The target is a stress-response A/B barrel domain-containing protein from Naegleria.

Target sequence: MSKKVDHVVFFKLREVSEEKEKELMEELNALPSKIEGVQTLTFGRNITPERAKGYNYALRATFDSREIIQKYAIHPDHVKVATKLKELFEAPPICLDWEY

Starting nanobody, numbered sequentially along the chain: QVQLVESGGGLVQAGGSLRLSCAASGRIFSVPLFGWFRQAPGKERDIVAAIRANDGKTYYADSVKGRFTISRDNAKNTVYLQMNSLKPEDTAVYYCNAVRPKSEGGGIDFSWGQGTQVTVSS

Modelled complex:
Amino acid sequence: MSKKVDHVVFFKLREVSEEKEKELMEELNALPSKIEGVQTLTFGRNITPERAKGYNYALRATFDSREIIQKYAIHPDHVKVATKLKELFEAPPICLDWEY
Amino acid sequence: QVQLVESGGGLVQAGGSLRLSCAASGRIFSVPLFGWFRQAPGKERDIVAAIRANDGKTYYADSVKGRFTISRDNAKNTVYLQMNSLKPEDTAVYYCNAVRPKSEGGGIDFSWGQGTQVTVSS
Repeated sequence: MSKKVDHVVFFKLREVSEEKEKELMEELNALPSKIEGVQTLTFGRNITPERAKGYNYALRATFDSREIIQKYAIHPDHVKVATKLKELFEAPPICLDWEY
Repeated sequence: QVQLVESGGGLVQAGGSLRLSCAASGRIFSVPLFGWFRQAPGKERDIVAAIRANDGKTYYADSVKGRFTISRDNAKNTVYLQMNSLKPEDTAVYYCNAVRPKSEGGGIDFSWGQGTQVTVSS
């Protein structure tokens, strides 16, 4: 049985309307049902900003295996929402992937 | 380094057809996904269709399924978007896109063309 992967991304995004935030959350939360090998995904606004250095959103996903990292990255449904997020970046995101 | 040049846009009446072309050059053999995006005035750039390089599997936005077809000619290094049954809401600048994983730190890189205008009149 292959090791699973936790995928974590911290974002520094410019402020958006509540409607835009809801749209992004809905789109991201739908990815596990659209992309084979993505078990879970959560995306949320940071509630403890004091030590976050301006990073205000985070995403955590669980993948079935290491091979899913690249499949997820280039999957058209991910590419769709990644394009929207990229327009909002105020700094490069911080991304970590680890096996367990 | 991937260079993308779109062509084939123009003015067409509703119900008509257009075929967009995207000539690709540079380091194209390692690109896993090519796509077409569009951006209407006042709207975000959004994906329309994509084609996976290794097996030719296609993806379409719901708004264009059954009307648009993405295809690729490897010999000419060209990606096409056949657009049939065009509607006024298809009016947008259409962009060709090459999508590859970043070489470092995860994530994705986009290479974009300059765009081609499609205007559908009623």

Every structure and every mutation's effect described here is computed by prediction rather than measured.

## Aspartate at 50

What does A50D do in the nanobody's CDR2? This variant comes out far behind in the prediction. Alanine rests against the target's P76, whereas with aspartate no reliable pose emerges. A charge pressed against proline's nonpolar ring is probably hard to accommodate. The parent sequence, meaning the best design so far, stays unchanged.

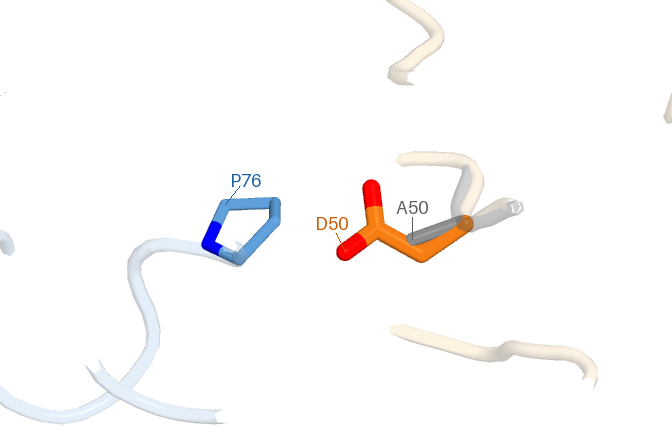
A50D near target P76, with the variant laid onto the earlier design's pose, the old side chain in gray, the new one in orange and target residues in blue. These views use one predicted model apiece and draw its polar contacts as dashes; the description keeps to bonds found in a majority of the models.

## Tyrosine at 52

How about R52Y, also in CDR2? The prediction puts it ahead. Arginine has no consistent contact with the target, but tyrosine lies against its I74 and P76, and the binder's Y59 gains contact with target D77. A broad ring plausibly suits that nonpolar patch. R52Y joins the parent sequence.

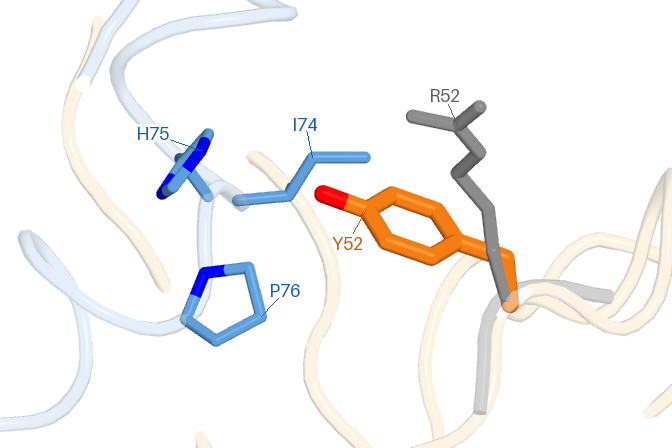
R52Y beside target I74, H75 and P76.

## Histidine at 52

What happens with Y52H? It comes out behind. The smaller, more polar ring only grazes target I74 and P76, which may explain the setback. The binder's Y59 also loses its packing and hydrogen bond with target D77, and its F37 loses target V79.

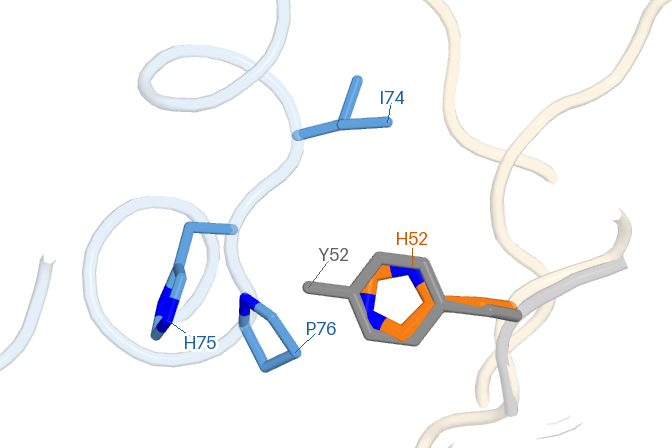
Y52H beside target I74, H75 and P76.

## Phenylalanine at 106

Does G106F in CDR3 make a difference? The variant finishes about level with the parent sequence. Glycine skims target I69, A73 and D97, while phenylalanine settles against I69. That added nonpolar contact brings no clear benefit, so glycine stays.

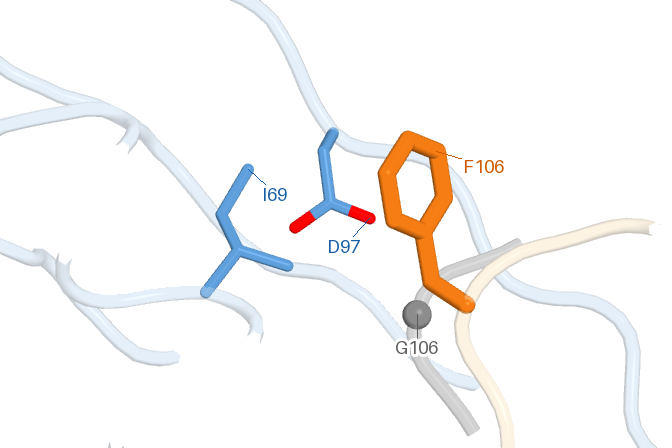
G106F with target I69 and D97.

## Isoleucine at 99

And V99I, in the same loop? The prediction hardly moves. Isoleucine keeps valine's contact with target V79 and reaches I74, while the binder's I108 picks up target H78. However, binder A50, Y59 and F110 lose packing against target P76, D77 and T83, respectively. Gains and losses may cancel, and valine is retained.

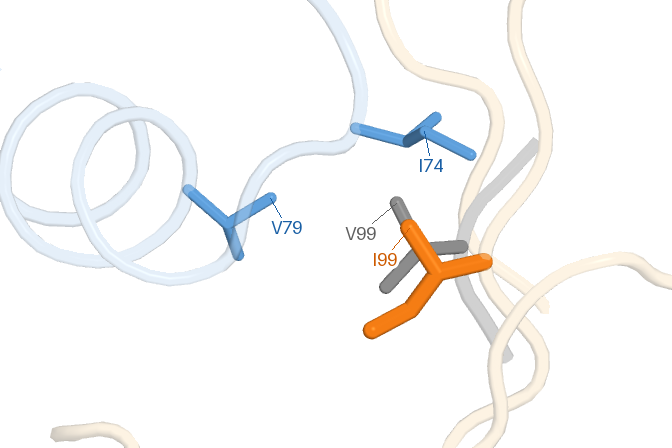
V99I with target I74 and V79.

## Phenylalanine at 52

What is the effect of Y52F? It falls behind the parent sequence. Phenylalanine still meets target P76 but loses I74. Since only a hydroxyl has been removed, that group may help extend or position the ring across both residues.

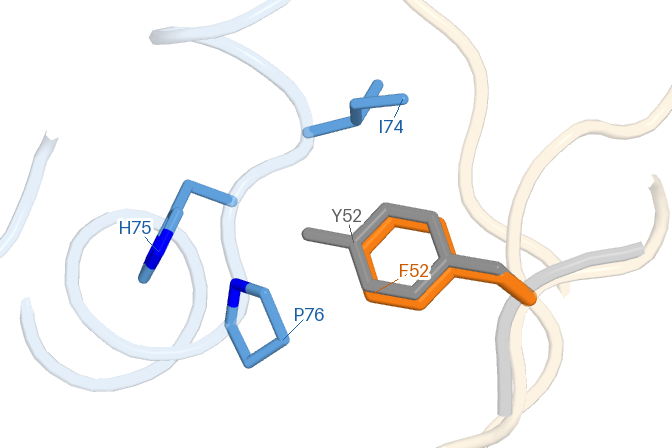
Y52F beside target I74, H75 and P76.

## Valine at 50

How does A50V fare? It comes out behind in the prediction. Valine touches target P76 as alanine does, but the binder's Y52 loses that proline and its Y59 loses both packing and hydrogen bond with target D77. Binder L33 gains contact with target I74, and Y52 hydrogen-bonds to the I74 backbone, evidently without compensating. Together with A50D, this suggests little room for anything larger than alanine.

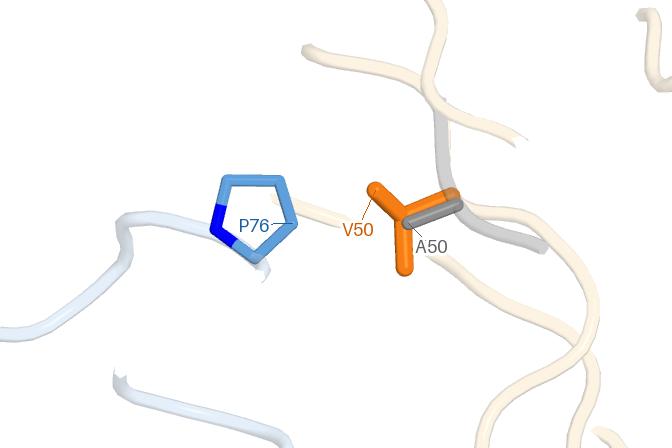
A50V next to target P76.

## Asparagine at 59

What does Y59N change in CDR2? The prediction places it behind. Tyrosine lies against target P76 and D77 and hydrogen-bonds to D77. Asparagine keeps only P76, although the binder's V99 gains target I74. Asparagine can form hydrogen bonds too, but it probably lacks the reach for this one.

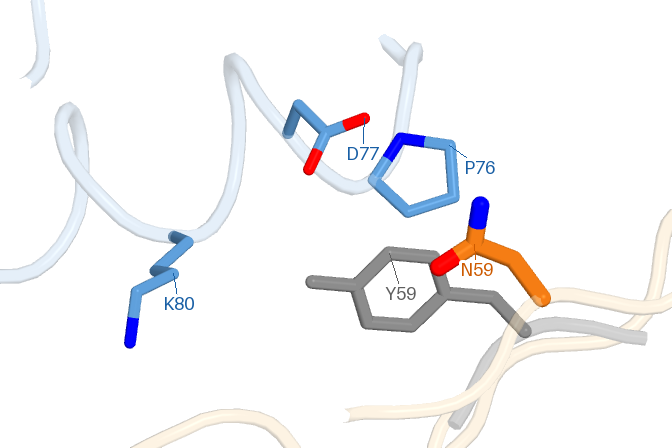
Y59N with target P76, D77 and K80.

## Glutamine at 105

Does G105Q in CDR3 matter? It comes out roughly even. Glycine brushes target C95 and D97, and glutamine brushes I69 and D97. Neither engages firmly, which fits a position at the fringe of the interface. The mutation is not kept.

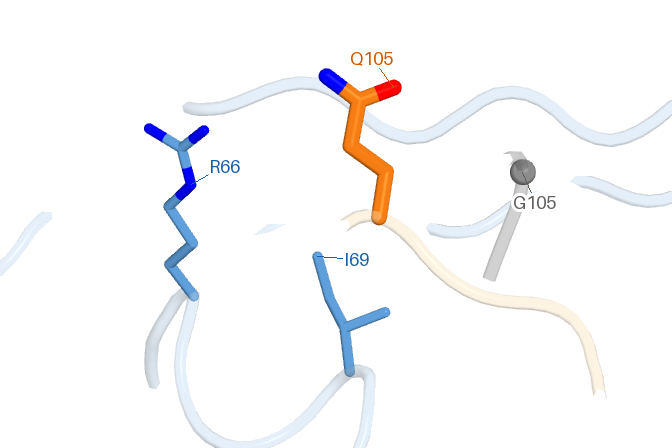
G105Q near target R66 and I69, with the old binder laid onto the new pose.

## Leucine at 52

Where does Y52L land? It lands behind the parent sequence. In place of tyrosine's contacts with target I74 and P76, leucine makes just a glancing one with I74. The binder's Y59 lets go of target D77, hydrogen bond included, and its F110 loses target T83. Nonpolar character alone seems insufficient here.

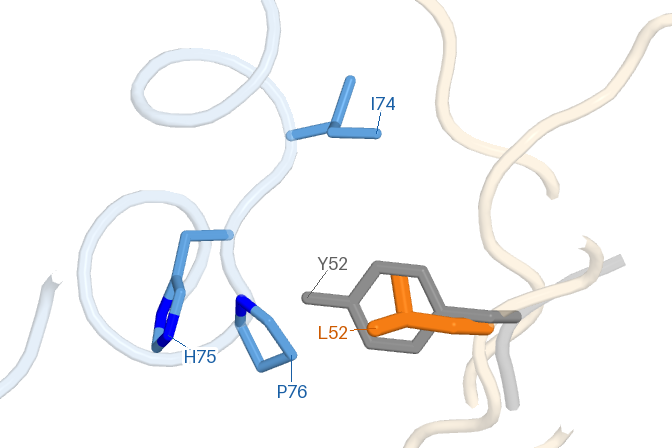
Y52L beside target I74, H75 and P76.

## Serine at 32

What about P32S in CDR1? This variant comes out ahead in the prediction. Serine sits against target I74, just as proline does. The binder's W112 gains target T83, while its I108 loses target V79. Removing proline's backbone constraint might let the loop settle differently, but the contacts give no clear explanation. The parent sequence now carries R52Y and P32S.

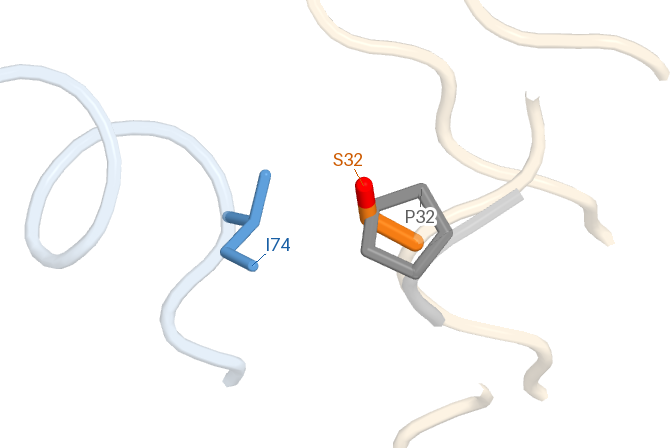
P32S next to target I74.

## Arginine at 52

What does Y52R do with S32 in place? The variant drops behind. Restoring the original arginine gives up the packing on target I74 and P76 and leaves no lasting contact. Tyrosine's advantage therefore holds with either proline or serine at binder position 32.

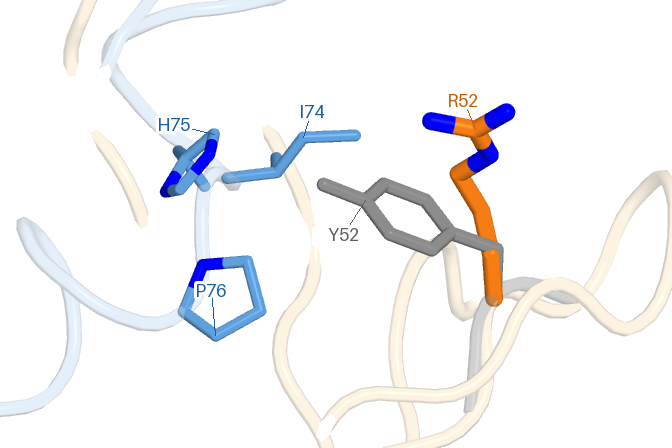
Y52R beside target I74, H75 and P76.

## Methionine at 52

How does Y52M compare? It comes out far behind. Methionine touches both target I74 and P76, as tyrosine does, so the contacts do not explain the large drop. Tyrosine's rigid shape and hydroxyl may matter more than simply reaching those residues.

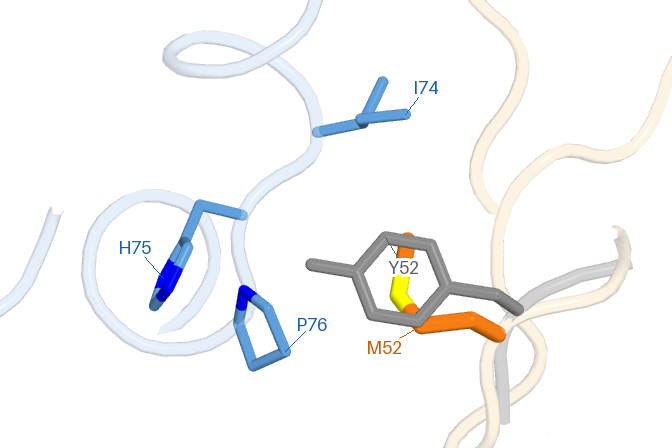
Y52M beside target I74, H75 and P76.

## Glutamate at 97

What comes of N97E at the base of CDR3? It trails in the prediction. Asparagine lightly touches target V79, and glutamate lightly touches V79 and T83. The contacts reveal little, though a charge with no partner near this largely nonpolar surface could be costly.

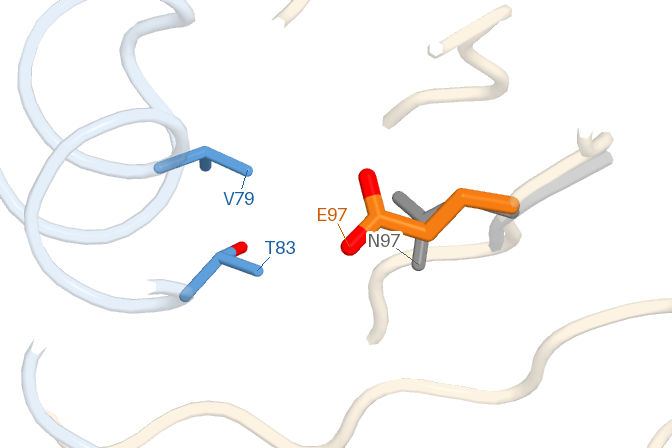
N97E with target V79 and T83.

## Aspartate at 50, with S32 and Y52

How does A50D behave in the current parent sequence? Again it comes out far behind. Alanine's contact with target P76 gives way to a complex with no dependable pose. The likely mismatch in size and charge persists despite the two retained mutations.

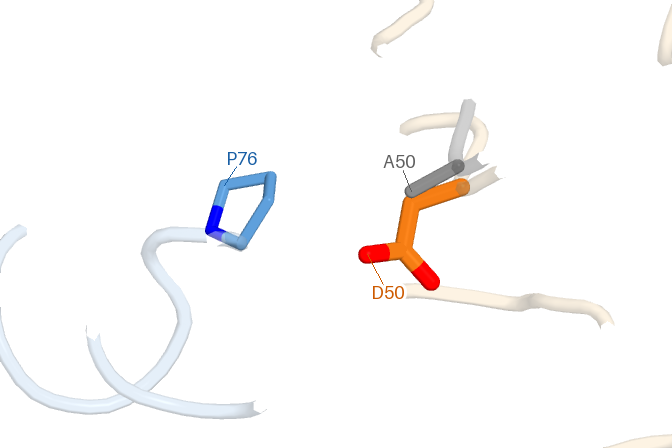
A50D next to target P76.

## Leucine at 110

What follows from F110L in CDR3? The prediction is essentially unchanged. Phenylalanine spans target V79, A82, T83 and K86, while leucine keeps only K86. Meanwhile, the binder's V99 and P101 both gain target I74, perhaps offsetting the loss. Phenylalanine remains in the parent sequence.

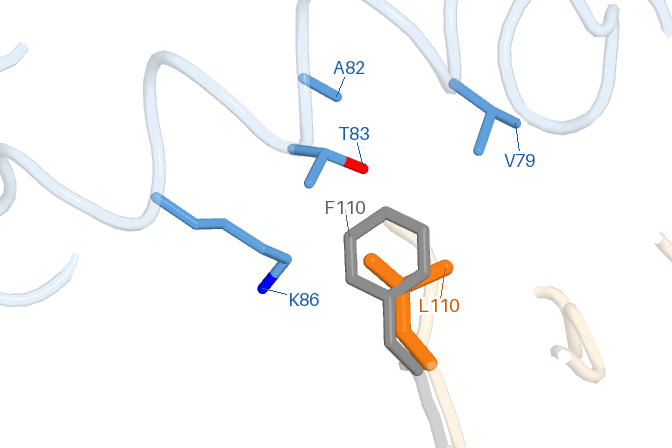
F110L with target V79, A82, T83 and K86.

## Valine at 33

How does L33V in CDR1 turn out? It ends up behind. Leucine reaches target P76, whereas the shorter valine meets I74 instead. Binder V99 also gains target I74, and binder E44 comes near the similarly negative target E87. Reduced coverage of the proline and added repulsion could both contribute.

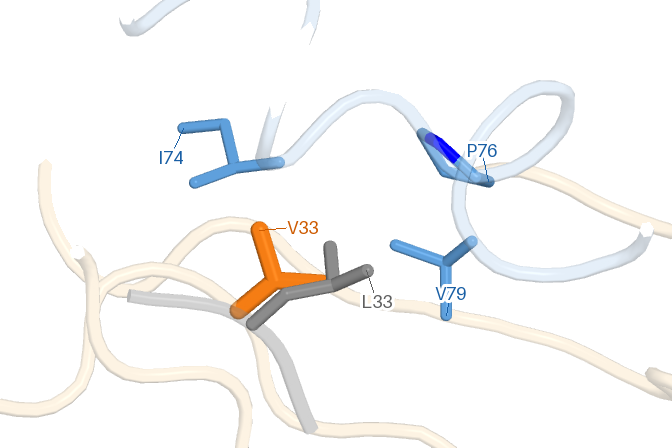
L33V with target I74, P76 and V79.

## Lysine at 59

What does Y59K bring? The prediction leaves it far behind. Lysine could in principle pair with target D77, yet it keeps only the P76 contact, losing tyrosine's packing and hydrogen bond with D77. As with asparagine, the result suggests that the position needs a ring holding a polar group in the right place.

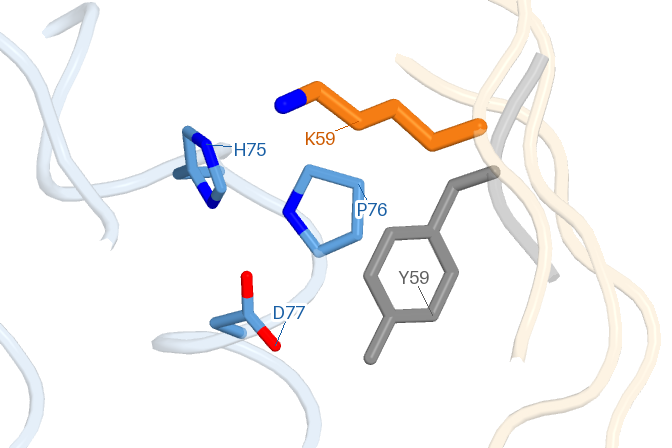
Y59K with target H75, P76 and D77.

## Leucine at 101

What happens with P101L in CDR3? It comes out ahead in the prediction. Proline contacts only target Q70, while leucine keeps Q70 and adds I74. The longer nonpolar side chain probably covers more of this target helix. P101L joins the parent sequence.

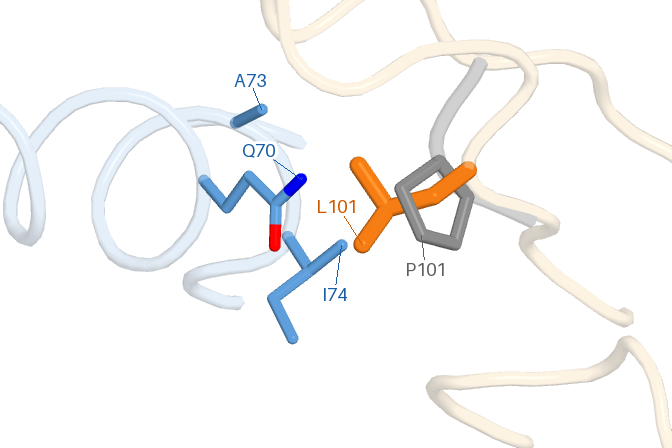
P101L with target Q70, A73 and I74.

## What the predictions favor

The best design overall combines P32S, R52Y and P101L. It comes out far ahead of the starting nanobody, with a confidently predicted interface.

Final sequence: QVQLVESGGGLVQAGGSLRLSCAASGRIFSVSLFGWFRQAPGKERDIVAAIYANDGKTYYADSVKGRFTISRDNAKNTVYLQMNSLKPEDTAVYYCNAVRLKSEGGGIDFSWGQGTQVTVSS

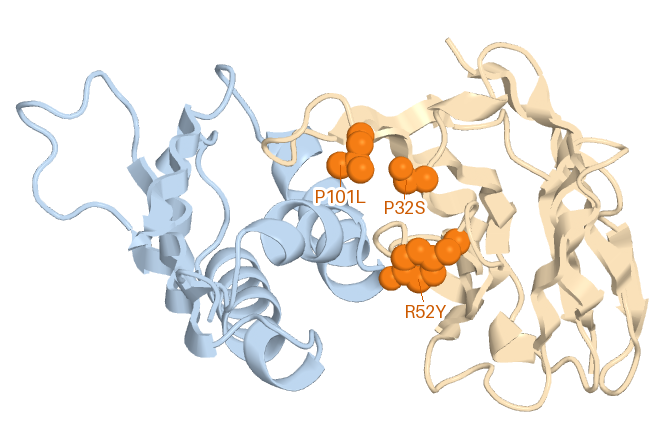
The whole final complex, with the target in pale blue, the binder in pale orange and the side chains changed by P32S, R52Y and P101L as orange spheres.

The predictions favor close, mostly nonpolar coverage of the target's I74 and P76. On the binder, that means a small alanine at 50, leucine at 33 and tyrosine at 52, where none of the alternatives tried matches it. A second tyrosine, at 59, lies against target P76 and hydrogen-bonds to D77. Leucine at 101 bridges target Q70 and I74, and serine does better than proline at 32.

Further along the target, V79, A82 and T83 meet the binder's V99, F110, F37 and W112. This region tolerates isoleucine at 99 or leucine at 110, and binder positions 105 and 106 accept the larger residues tried without clear gain. Acidic binder residues form modelled salt bridges around this patch: E44 with target K20 and K84, D46 with K80, and D109 with K86. No variant tests their individual importance.

The predictions argue against added bulk or charge at binder position 50, glutamate at 97, shortening L33 and replacing either tyrosine at 52 or 59. They favor side chains shaped to fit around the target's I74, P76 and D77, since merely touching those residues is not always enough.